YusV is the ATP-binding protein of a siderophore transport system from Bacillaceae, and the sequence used here may cover just one domain. Its binding site spans helices, strands and loops, mixing aromatic and aliphatic side chains with polar ones.

Target sequence: MMELHNVSFSYSKQQPLIDKLSGSIRLGHITSIVGPNGSGKSTMLSLLARQLHVQQGYTTLYKKNIDTYSLKNWAKQLAIVYQQNDVAHEFTIKSLVKYGRFPYQNRFRSWKKEDEQAVEEALAMTGLDTMANKSLLQLSGGERQRVWLALSLAQQTPILLLDEPTTYLDLYHQFELLDLIEGLKREQGKTIVMVLHDLNQALQYSDDLWVMKEGSLVAAGNVQDVLTTSLVEDVFCVRARIDKGSEGTRPLLIPTGKVSREGV

Starting nanobody: QVQLVESGGGLVQAGGSLRLSCAASGIIFRHYSMAWYRQDPGKQRALVARIYYRGATIYDDSVKGRFTISRDNAKNTVHLQMNSLKPEDTAVYYCNARLVSLGLEYWGQGTQVTVSS

The predicted pose of the binder on its target:
């Protein structure tokens, strides 16, 4: 379990963005965080990653407060793929992906064959192995996103966080990426936490769902139990029906129109 | 390879202002949290202010309302605006860059701030 205990955080003192939030992330499962823009999704991911420090409460991993992990030991537990990534002018694809091995380096451990293997595997898994010597400046936005994913895979952590990983990808590449992520969970037992905007992607690819609205966790649990038409209408202001499909298939959410937001 | 270069320190009278700057090179600046620490003789470095990669800030209670940390991701710089300076603010100030996701942390060489009464 990765658990949050009454966690609070704000960018200003007027109103906390996250206020006394408690919740659980099941290890070895895919949890997707959904909600309207401005609901606190990326902030929540940053708090889980220790990229932001909680102002109240605490977070645990394996029943240990995450703040007690050393920087290097934490970087061996959890990797993150950011939504917005800079272009690194002096990097080739392979040279950037090698940064994923930095948590394993120290004055007594030099670069080993296992580090090279981790980098080669990460490049292969993301379809970048034949392009490894290309400059990042030569890549499309989607190709650059795959490089940052490869960096995180080379880290070989049990937990992987992804901040809107399908944004700016066409439909084919969105499925390609999500299939890769599902394979990491299925074949390697990885714990995945990702922020998604597309509710059908969350329905198809998630085990659990966290629904955020206005800085609060308004629903959490198994994706098929949480994602109801009334929740979609209340949280996203979209009228929809859910097609349950046949036995053994995932349900499909079919949006049918907008609903006026409360007060307008 | 990685360099954090501080500037803007110096001598100032109480009640005055200074603006510290830190220029970063050799890092993927946007993803780092940036901070200013101070060190008094014989003591450990203490956090003065931190700005996270998404812009959130925290301040030590003794400087809250007087100091403002900011960052410019286009220029790879972080700044500390120090207003209403007191003799107690006299210290060496260090720039810090931390990337938690890769377990990386770097320090500048420090810049002296001296506030005379």
């Amino acid at each position: 379990m990765m658990e949050l205990h009454n966690v609070s955080f704000s960018y200003s003192k007027q109103q906390p963005l996250i206020d006394k939030l408690s919740g659980s992330i099941r290890l070895g499962h895919i949890t997707s965080i959904v909600g309207p823009n401005g609901s606190g999704k990326s902030t929540m991911l940053s708090l889980l990653a220790r990229q932001l420090h909680v102002q109240q409460g605490y977070t645990t991993l394996y029943k240990k407060n995450i703040d007690t992990y050393s920087l290097k030991n934490w970087a061996k537990q959890l990797a993150i793929v950011y939504q917005q990534n800079d272009v690194a002018h002096e990097f080739t694809i392979k040279s950037l992906v090698k940064y994923g091995r930095f948590p394993y380096q120290n004055r007594f451990r030099s670069w080993k064959k296992e580090d090279e293997q981790a980098v080669e595997e990460a490049l292969a898994m993301t379809g970048l192995d034949t392009m490894a010597n290309k400059s990042l400046l030569q890549l499309s936005g989607g190709e650059r996103q795959r490089v940052w994913l490869a960096l995180s895979l080379a880290q070989q952590t049990p937990i992987l966080l992804l901040d809107e990983p399908t944004t700016y990808l066409d439909l084919y590449h969105q499925f390609e990426l999500l299939d890769l992520i599902e394979g990491l969970k299925r074949e390697q037992g990885k714990t995945i936490v990702m922020v998604l905007h597309d509710l059908n992607q969350a329905l198809q690819y998630s085990d659990d769902l966290w629904v955020m609205k206005e800085g609060s966790l308004v629903a959490a649990g198994n994706v098929q139990d949480v994602l109801t038409t009334s929740l979609v209408e209340d949280v996203f202001c979209v009228r929809a029906r859910i097609d349950k499909g046949s036995e053994g298939t995932r349900p499909l959410l079919i949006p049918t129109g907008k609903v006026s937001r409360e007060g307008v | 390879q990685v360099q954090l270069v501080e500037s803007g320190g110096g001598l100032v009278q109480a009640g005055g202002s200074l603006r510290l700057s830190c220029a970063a090179s050799g890092i993927i600046f946007r993803h780092y949290s940036m901070a200013w620490y101070r060190q008094d003789p014989g003591k450990q470095r203490a956090l003065v202010a931190r700005i996270y990669y998404r812009g959130a800030t925290i301040y030590d209670d003794s400087v809250k309302g007087r100091f403002t940390i900011s960052r410019d991701n286009a220029k790879n710089t972080v700044h500390l605006q120090m207003n209403s300076l007191k003799p107690e603010d006299t210290a060496v100030y260090y720039c810090n860059a931390r990337l938690v996701s890769l377990g990386l942390e770097y320090w500048g060489q420090g810049t002296q701030v001296t506030v005379s009464s």

Residues are numbered sequentially along each chain, not by an antibody scheme. Every structure and binding effect here is computed rather than measured.

Initially, the binder's CDR1 loop lies by target Asp86 and Trp148, CDR2 by target Tyr11 and Gln51, and CDR3 against target Leu71, Tyr99 and Phe102. Each trial makes substitutions in the parent, the best binder so far, and is compared with it.

Does Ile28Met/His31Val/Ser101Tyr loosen the binder's hold on the target?

Prediction: Yes, the hold is greatly reduced. In the parent, Ile28 and His31 rest against target Trp148. Binder His31 also hydrogen-bonds to target Gln84 and Asn85, and binder Ser101 to target Tyr82 and Gln155. The variant cannot be placed reliably. Tyrosine may be too bulky for the serine's spot, though no substitution is tested alone.

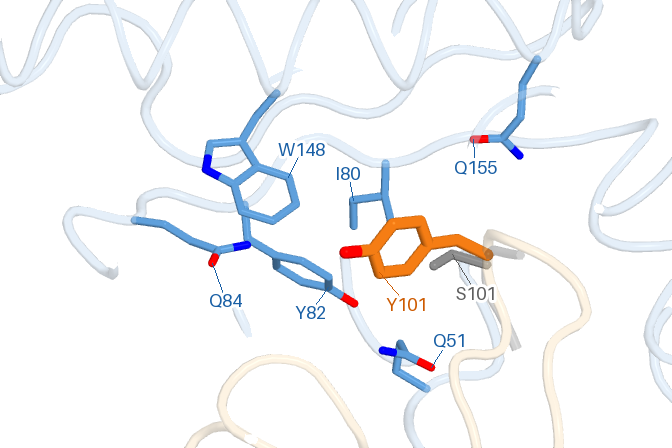
Ser101Tyr near target Tyr82 and Gln155, with the old side chain gray, the new one orange and target residues blue. Here and below, any dashes link polar atoms that lie close in one sampled model; the text goes by what most predictions agree on, which may be fewer bonds.

How would you describe the impact of Tyr53Pro/Val100Tyr/Gly103Leu on binding?

Prediction: Strongly negative, most likely. The parent's Tyr53 hydrogen-bonds to target Ser46, its Val100 sits against target Arg50 and Leu71, and its Gly103 skims target Leu71, Lys72 and Ala75. No dependable binding arrangement emerges for the variant. Proline could distort CDR2, while the two larger side chains could crowd CDR3.

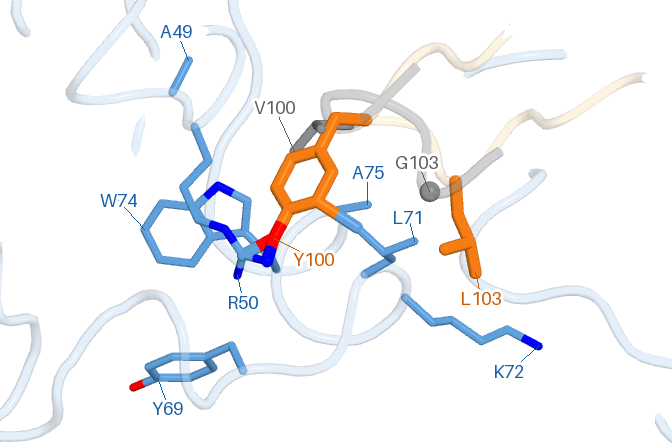
Val100Tyr/Gly103Leu beside target Arg50, Leu71 and Ala75.

Judge the His31Leu/Tyr53Arg/Arg98Leu variant: does binding drop?

Prediction: No, it climbs sharply. Binder Leu31 gives up histidine's hydrogen bonds but stays against target Trp148. Binder Arg53 keeps target Tyr82 while releasing Ser46 and Gln51, and binder Leu98 meets target Leu71, as arginine did. Leucine plausibly suits both nonpolar partners better than the polar side chains it replaces.

Elsewhere, the binder's Ile28 shifts from target Trp148 to Tyr99, and its Tyr52 and Ile58 gain contact with target Tyr11. All three substitutions carry forward.

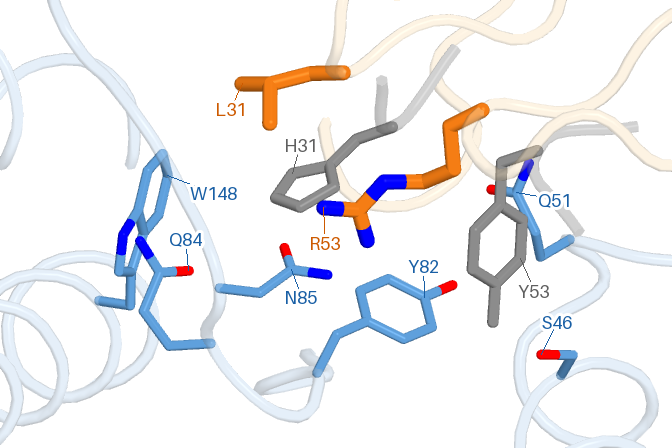
His31Leu/Tyr53Arg with target Ser46, Tyr82 and Trp148.

Does Arg54Ser/Ile58Glu/Leu104Phe make this a better binder?

Prediction: No, a worse one. In CDR2, Ser54 loses arginine's hydrogen bond to the backbone of target Gln83, and Glu58 loses isoleucine's packing against target Tyr11. Binder Phe104 reaches target Tyr99 as well as Phe102, but that apparently cannot compensate.

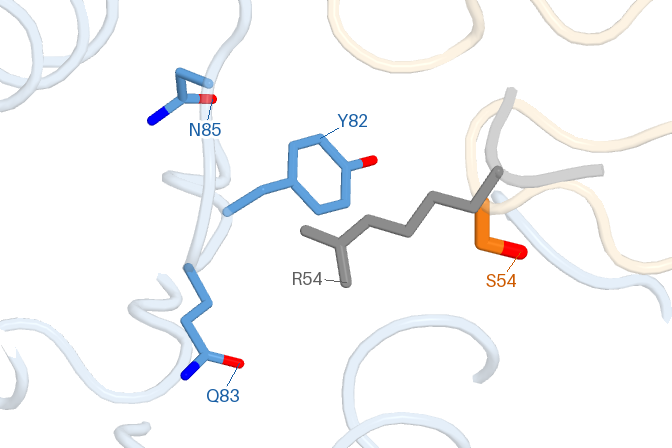
Arg54Ser near target Tyr82, Gln83 and Asn85.

Does Leu98Trp/Leu102Tyr/Gly103Leu weaken the binder's grip?

Prediction: Yes, severely. The parent's Leu98 lies against target Leu71, and its Leu102 against target Tyr99 and Gln155. All three substitutions enlarge CDR3 residues, so crowding is a reasonable guess, but the variant's position is too uncertain to show new contacts.

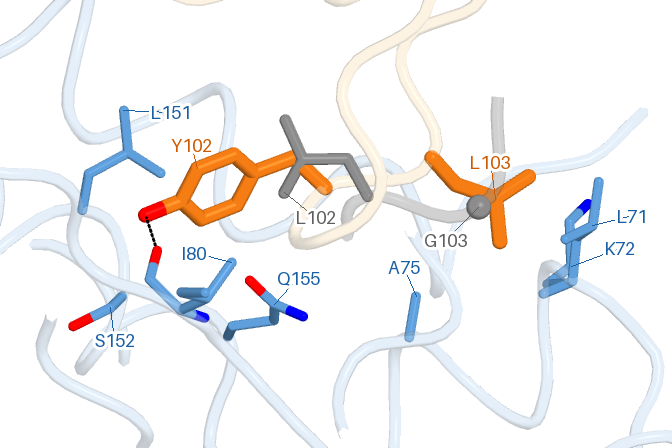
Leu102Tyr/Gly103Leu among target Ala75, Leu151 and Gln155.

What impact does Ile28Ser/Leu102Arg have on binding?

Prediction: Very negative, most likely. The parent's Ile28 touches target Phe91 and Tyr99, and its Leu102 shares that tyrosine. The variant finds no convincing placement, perhaps because a small polar residue and a charged one are poor replacements for hydrocarbon against these rings.

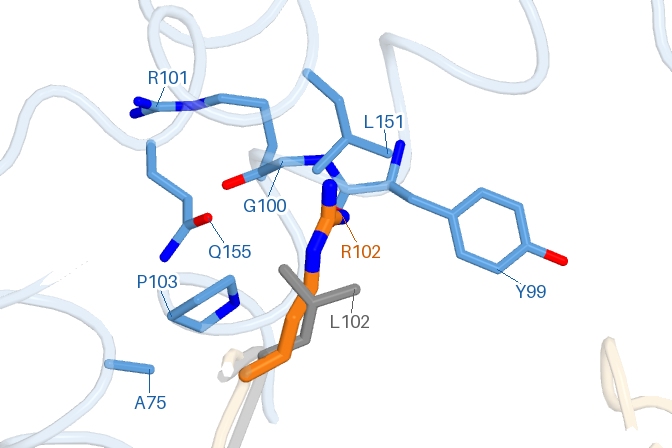
Leu102Arg, laid onto the parent's pose, near target Tyr99, Leu151 and Gln155.

Consider Arg53His/Arg54Asp: does binding fall?

Prediction: No, it holds about steady. Binder position 53 trades packing against target Tyr82 for a glancing contact with Gln51, and binder position 54 loses its hydrogen bond to target Gln83. A salt bridge from binder Asp61 to target Lys13 also disappears. The contacts do not explain why these losses are tolerated, and the parent is kept.

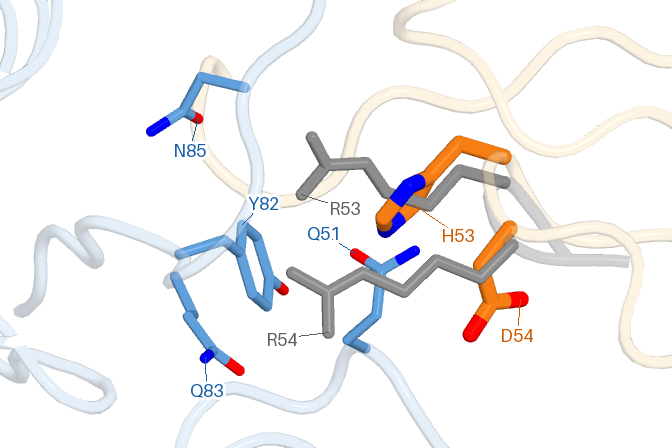
Arg53His/Arg54Asp with target Gln51, Tyr82 and Gln83.

Does Arg30Ser/Ala56Asn improve the binder?

Prediction: Yes, it does. Where binder Arg30 leaned against target Asp86, serine hydrogen-bonds to that residue's backbone. Binder Asn56 keeps alanine's contact with target Tyr11. A short hydroxyl side chain may fit beside the target loop more neatly than flexible arginine, although either substitution could be responsible. Both join the parent.

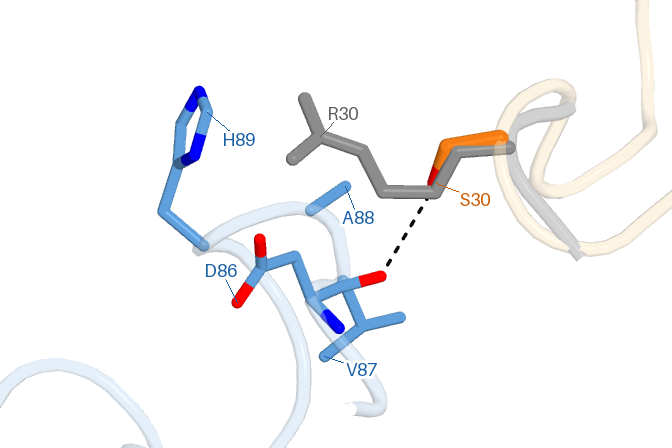
Arg30Ser beside target Asp86, Val87 and Ala88.

Does Ile28Thr/Leu31Arg/Tyr59Trp reduce how well the binder holds on?

Prediction: Yes, by a wide margin. Binder Thr28 retains target Phe91 but exchanges Tyr99 for Ala88. Binder Arg31 still meets target Trp148, and binder position 59 has no stable contact before or after. The cost may come from putting polarity and charge where aliphatic side chains covered aromatic rings.

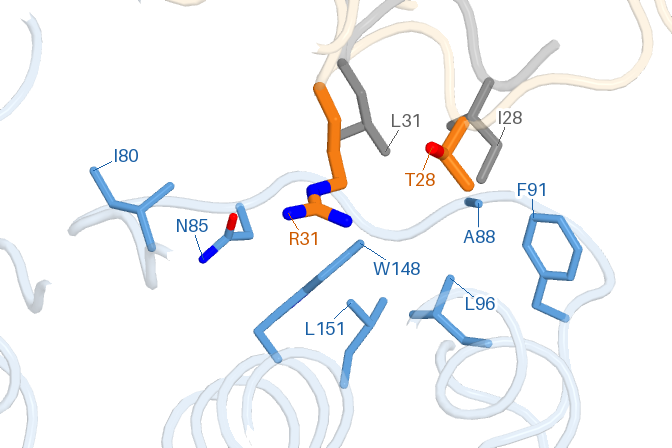
Ile28Thr/Leu31Arg near target Ala88, Phe91 and Trp148.

How would you describe the effect of Arg54Met/Tyr59Ser/Leu104His?

Prediction: Negative, most likely. Binder Met54 loses arginine's faint contacts with target Gln83 and Gln84, while binder position 59 remains unengaged. Binder His104 touches target Phe102, as leucine did. The more polar histidine may suit that ring less well, but the contacts change too little to settle it.

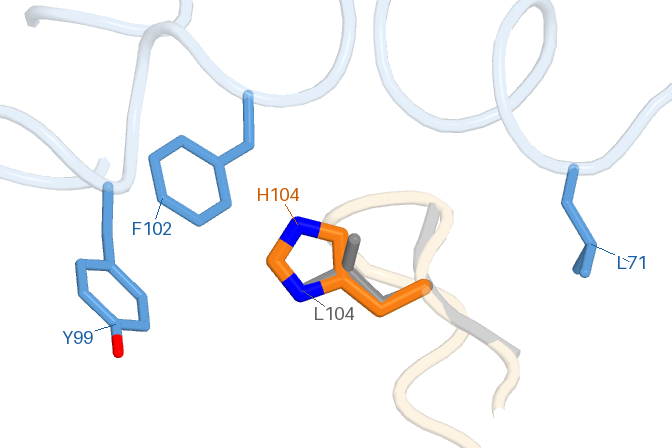
Leu104His with target Leu71, Tyr99 and Phe102.

Judge Leu31Val/Ser101Val/Leu104Phe: does binding to the target drop?

Prediction: Yes, it drops steeply. Binder Val31 stays on target Trp148. Binder Val101 keeps the backbone hydrogen bond to target Gln155 and adds contact with target Ile80. The binder's Phe104 gains target Tyr99, while its Ile28 leaves that ring for target Trp148. The rearrangement may signal a poorer fit despite the added contacts.

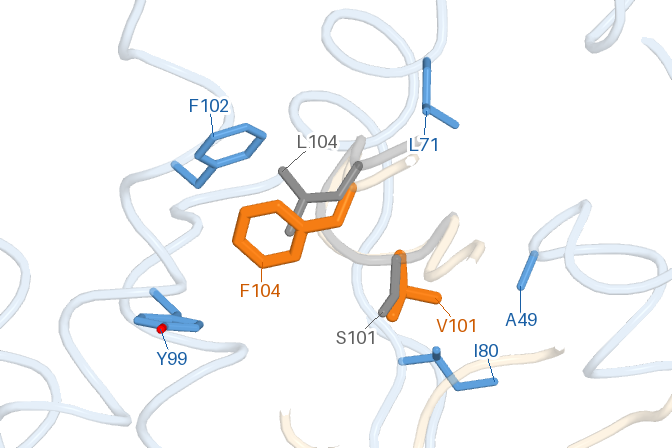
Ser101Val/Leu104Phe near target Ile80, Tyr99 and Phe102.

Does Ser30Arg/Leu102Arg/Glu105Tyr make for a better binder?

Prediction: No, a far worse one. The substitutions remove the serine that bonds to target Asp86, the leucine against target Tyr99 and a glutamate that grazes target Leu71. No trustworthy complex results. Both variants carrying binder Arg102 behave this way, suggesting that charge is unwelcome there.

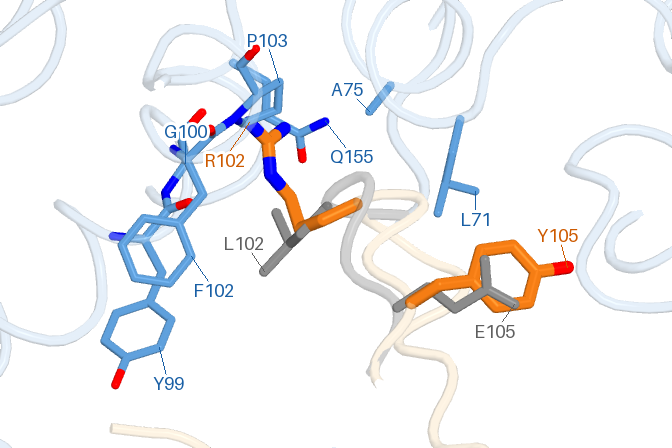
Leu102Arg/Glu105Tyr, laid onto the parent's pose, with target Leu71, Tyr99 and Phe102.

Does Val100Ile/Leu102Glu loosen the hold on the target?

Prediction: Yes, greatly. Binder Ile100 adds target Gln51 to its partners Arg50 and Leu71. Binder Glu102 keeps target Tyr99 but loses Gln155, and binder Leu99 and Leu104 also come against that tyrosine. The extra packing may be outweighed by the cost of drawing a carboxylate out of water into largely nonpolar surroundings.

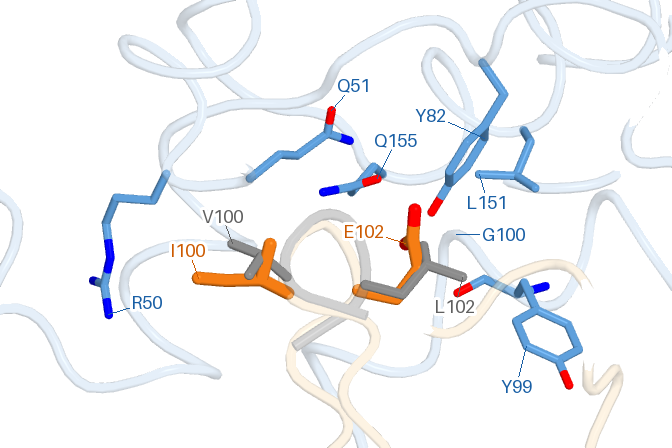
Val100Ile/Leu102Glu among target Arg50, Tyr99 and Gln155.

What is the impact of Leu31Ile/Arg54Asn/Tyr59Lys on binding?

Prediction: Positive, most likely. Binder Ile31 preserves the aliphatic contact with target Trp148. Binder Asn54 replaces arginine's marginal contacts with a hydrogen bond to target Tyr11, and binder Lys59 now brushes target Ser12. The new hydrogen bond is a plausible contributor, though its effect is not isolated. This variant becomes the parent.

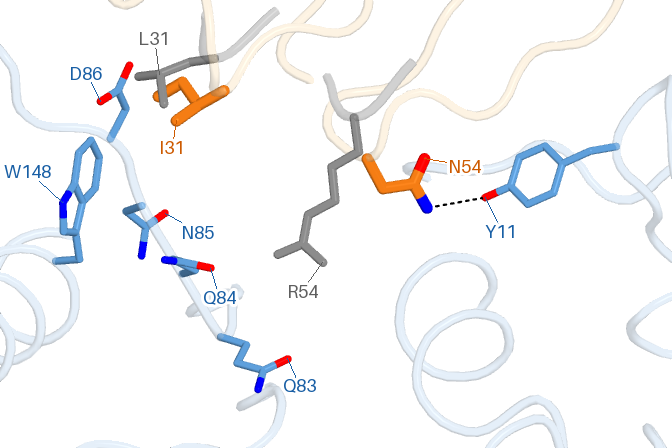
Leu31Ile/Arg54Asn with target Tyr11, Gln84 and Trp148.

Consider Ile31Leu/Arg53Tyr/Asn56Ala: does binding decline?

Prediction: Yes, it declines. Binder Leu31 touches target Tyr82 and Gln84 as well as Trp148. Binder position 53 swaps packing against target Tyr82 and a hydrogen bond to Asn85 for packing against target Gln51 and a bond to Ser46. Binder Ala56 stays on target Tyr11, but binder Tyr52 and Ile58 leave it, with Tyr52 turning to target Gln51 and His53. Uncovering target Tyr11 may cost more than the new contacts return.

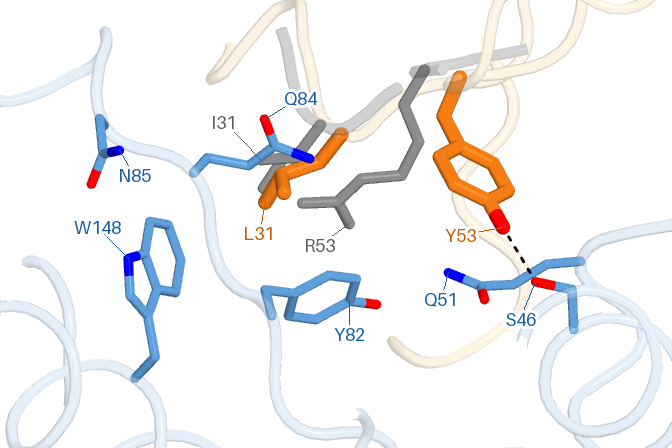
Ile31Leu/Arg53Tyr near target Ser46, Tyr82, Asn85 and Trp148.

The best design overall carries Arg30Ser/His31Ile/Tyr53Arg/Arg54Asn/Ala56Asn/Tyr59Lys/Arg98Leu. It is predicted to bind far better than the starting nanobody, with a confidently modelled interface.

Final sequence: QVQLVESGGGLVQAGGSLRLSCAASGIIFSIYSMAWYRQDPGKQRALVARIYRNGNTIKDDSVKGRFTISRDNAKNTVHLQMNSLKPEDTAVYYCNALLVSLGLEYWGQGTQVTVSS

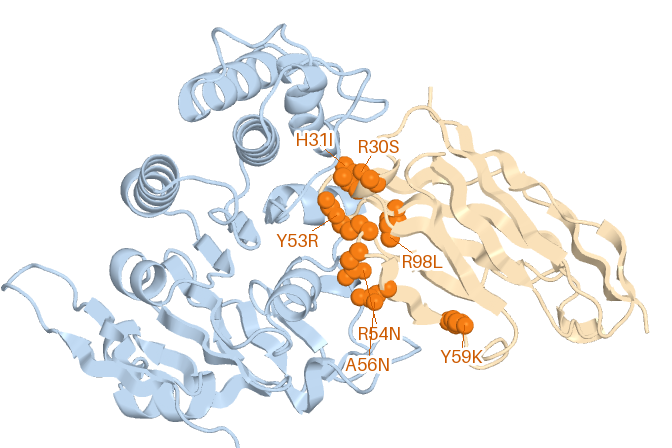
The final complex, with the target pale blue, the binder pale orange and side chains that differ from the start as orange spheres.

So what does YusV want from a binder? Because substitutions always come in groups, preferences at single positions are inferences. In CDR1 and CDR3, the predictions favor medium-sized aliphatic side chains: the binder's Ile28 on target Phe91, its Ile31 on target Trp148, its Leu98 and Val100 on target Leu71, its Leu102 among target Tyr99, Leu151 and Gln155, and its Leu104 on target Phe102. Small residues accompany these, with binder Ser30 beside target Asp86 and the backbone of binder Ser101 bonding to target Gln155.

In CDR2, the predictions favor surrounding target Tyr11, with packing from binder Tyr52, Asn56 and Ile58 and a hydrogen bond from binder Asn54. Binder Thr57 pairs backbone to backbone with target Ser12. Binder Arg53 engages target Tyr82 and Asn85, although one variant with histidine there fares about as well as its parent.

The predictions argue against charge at binder positions 31 and 102, small polar residues at 28, rings at 104 and extra bulk from 100 to 103. They favor side chains matched in size and polarity to the surface over those that simply touch more of it.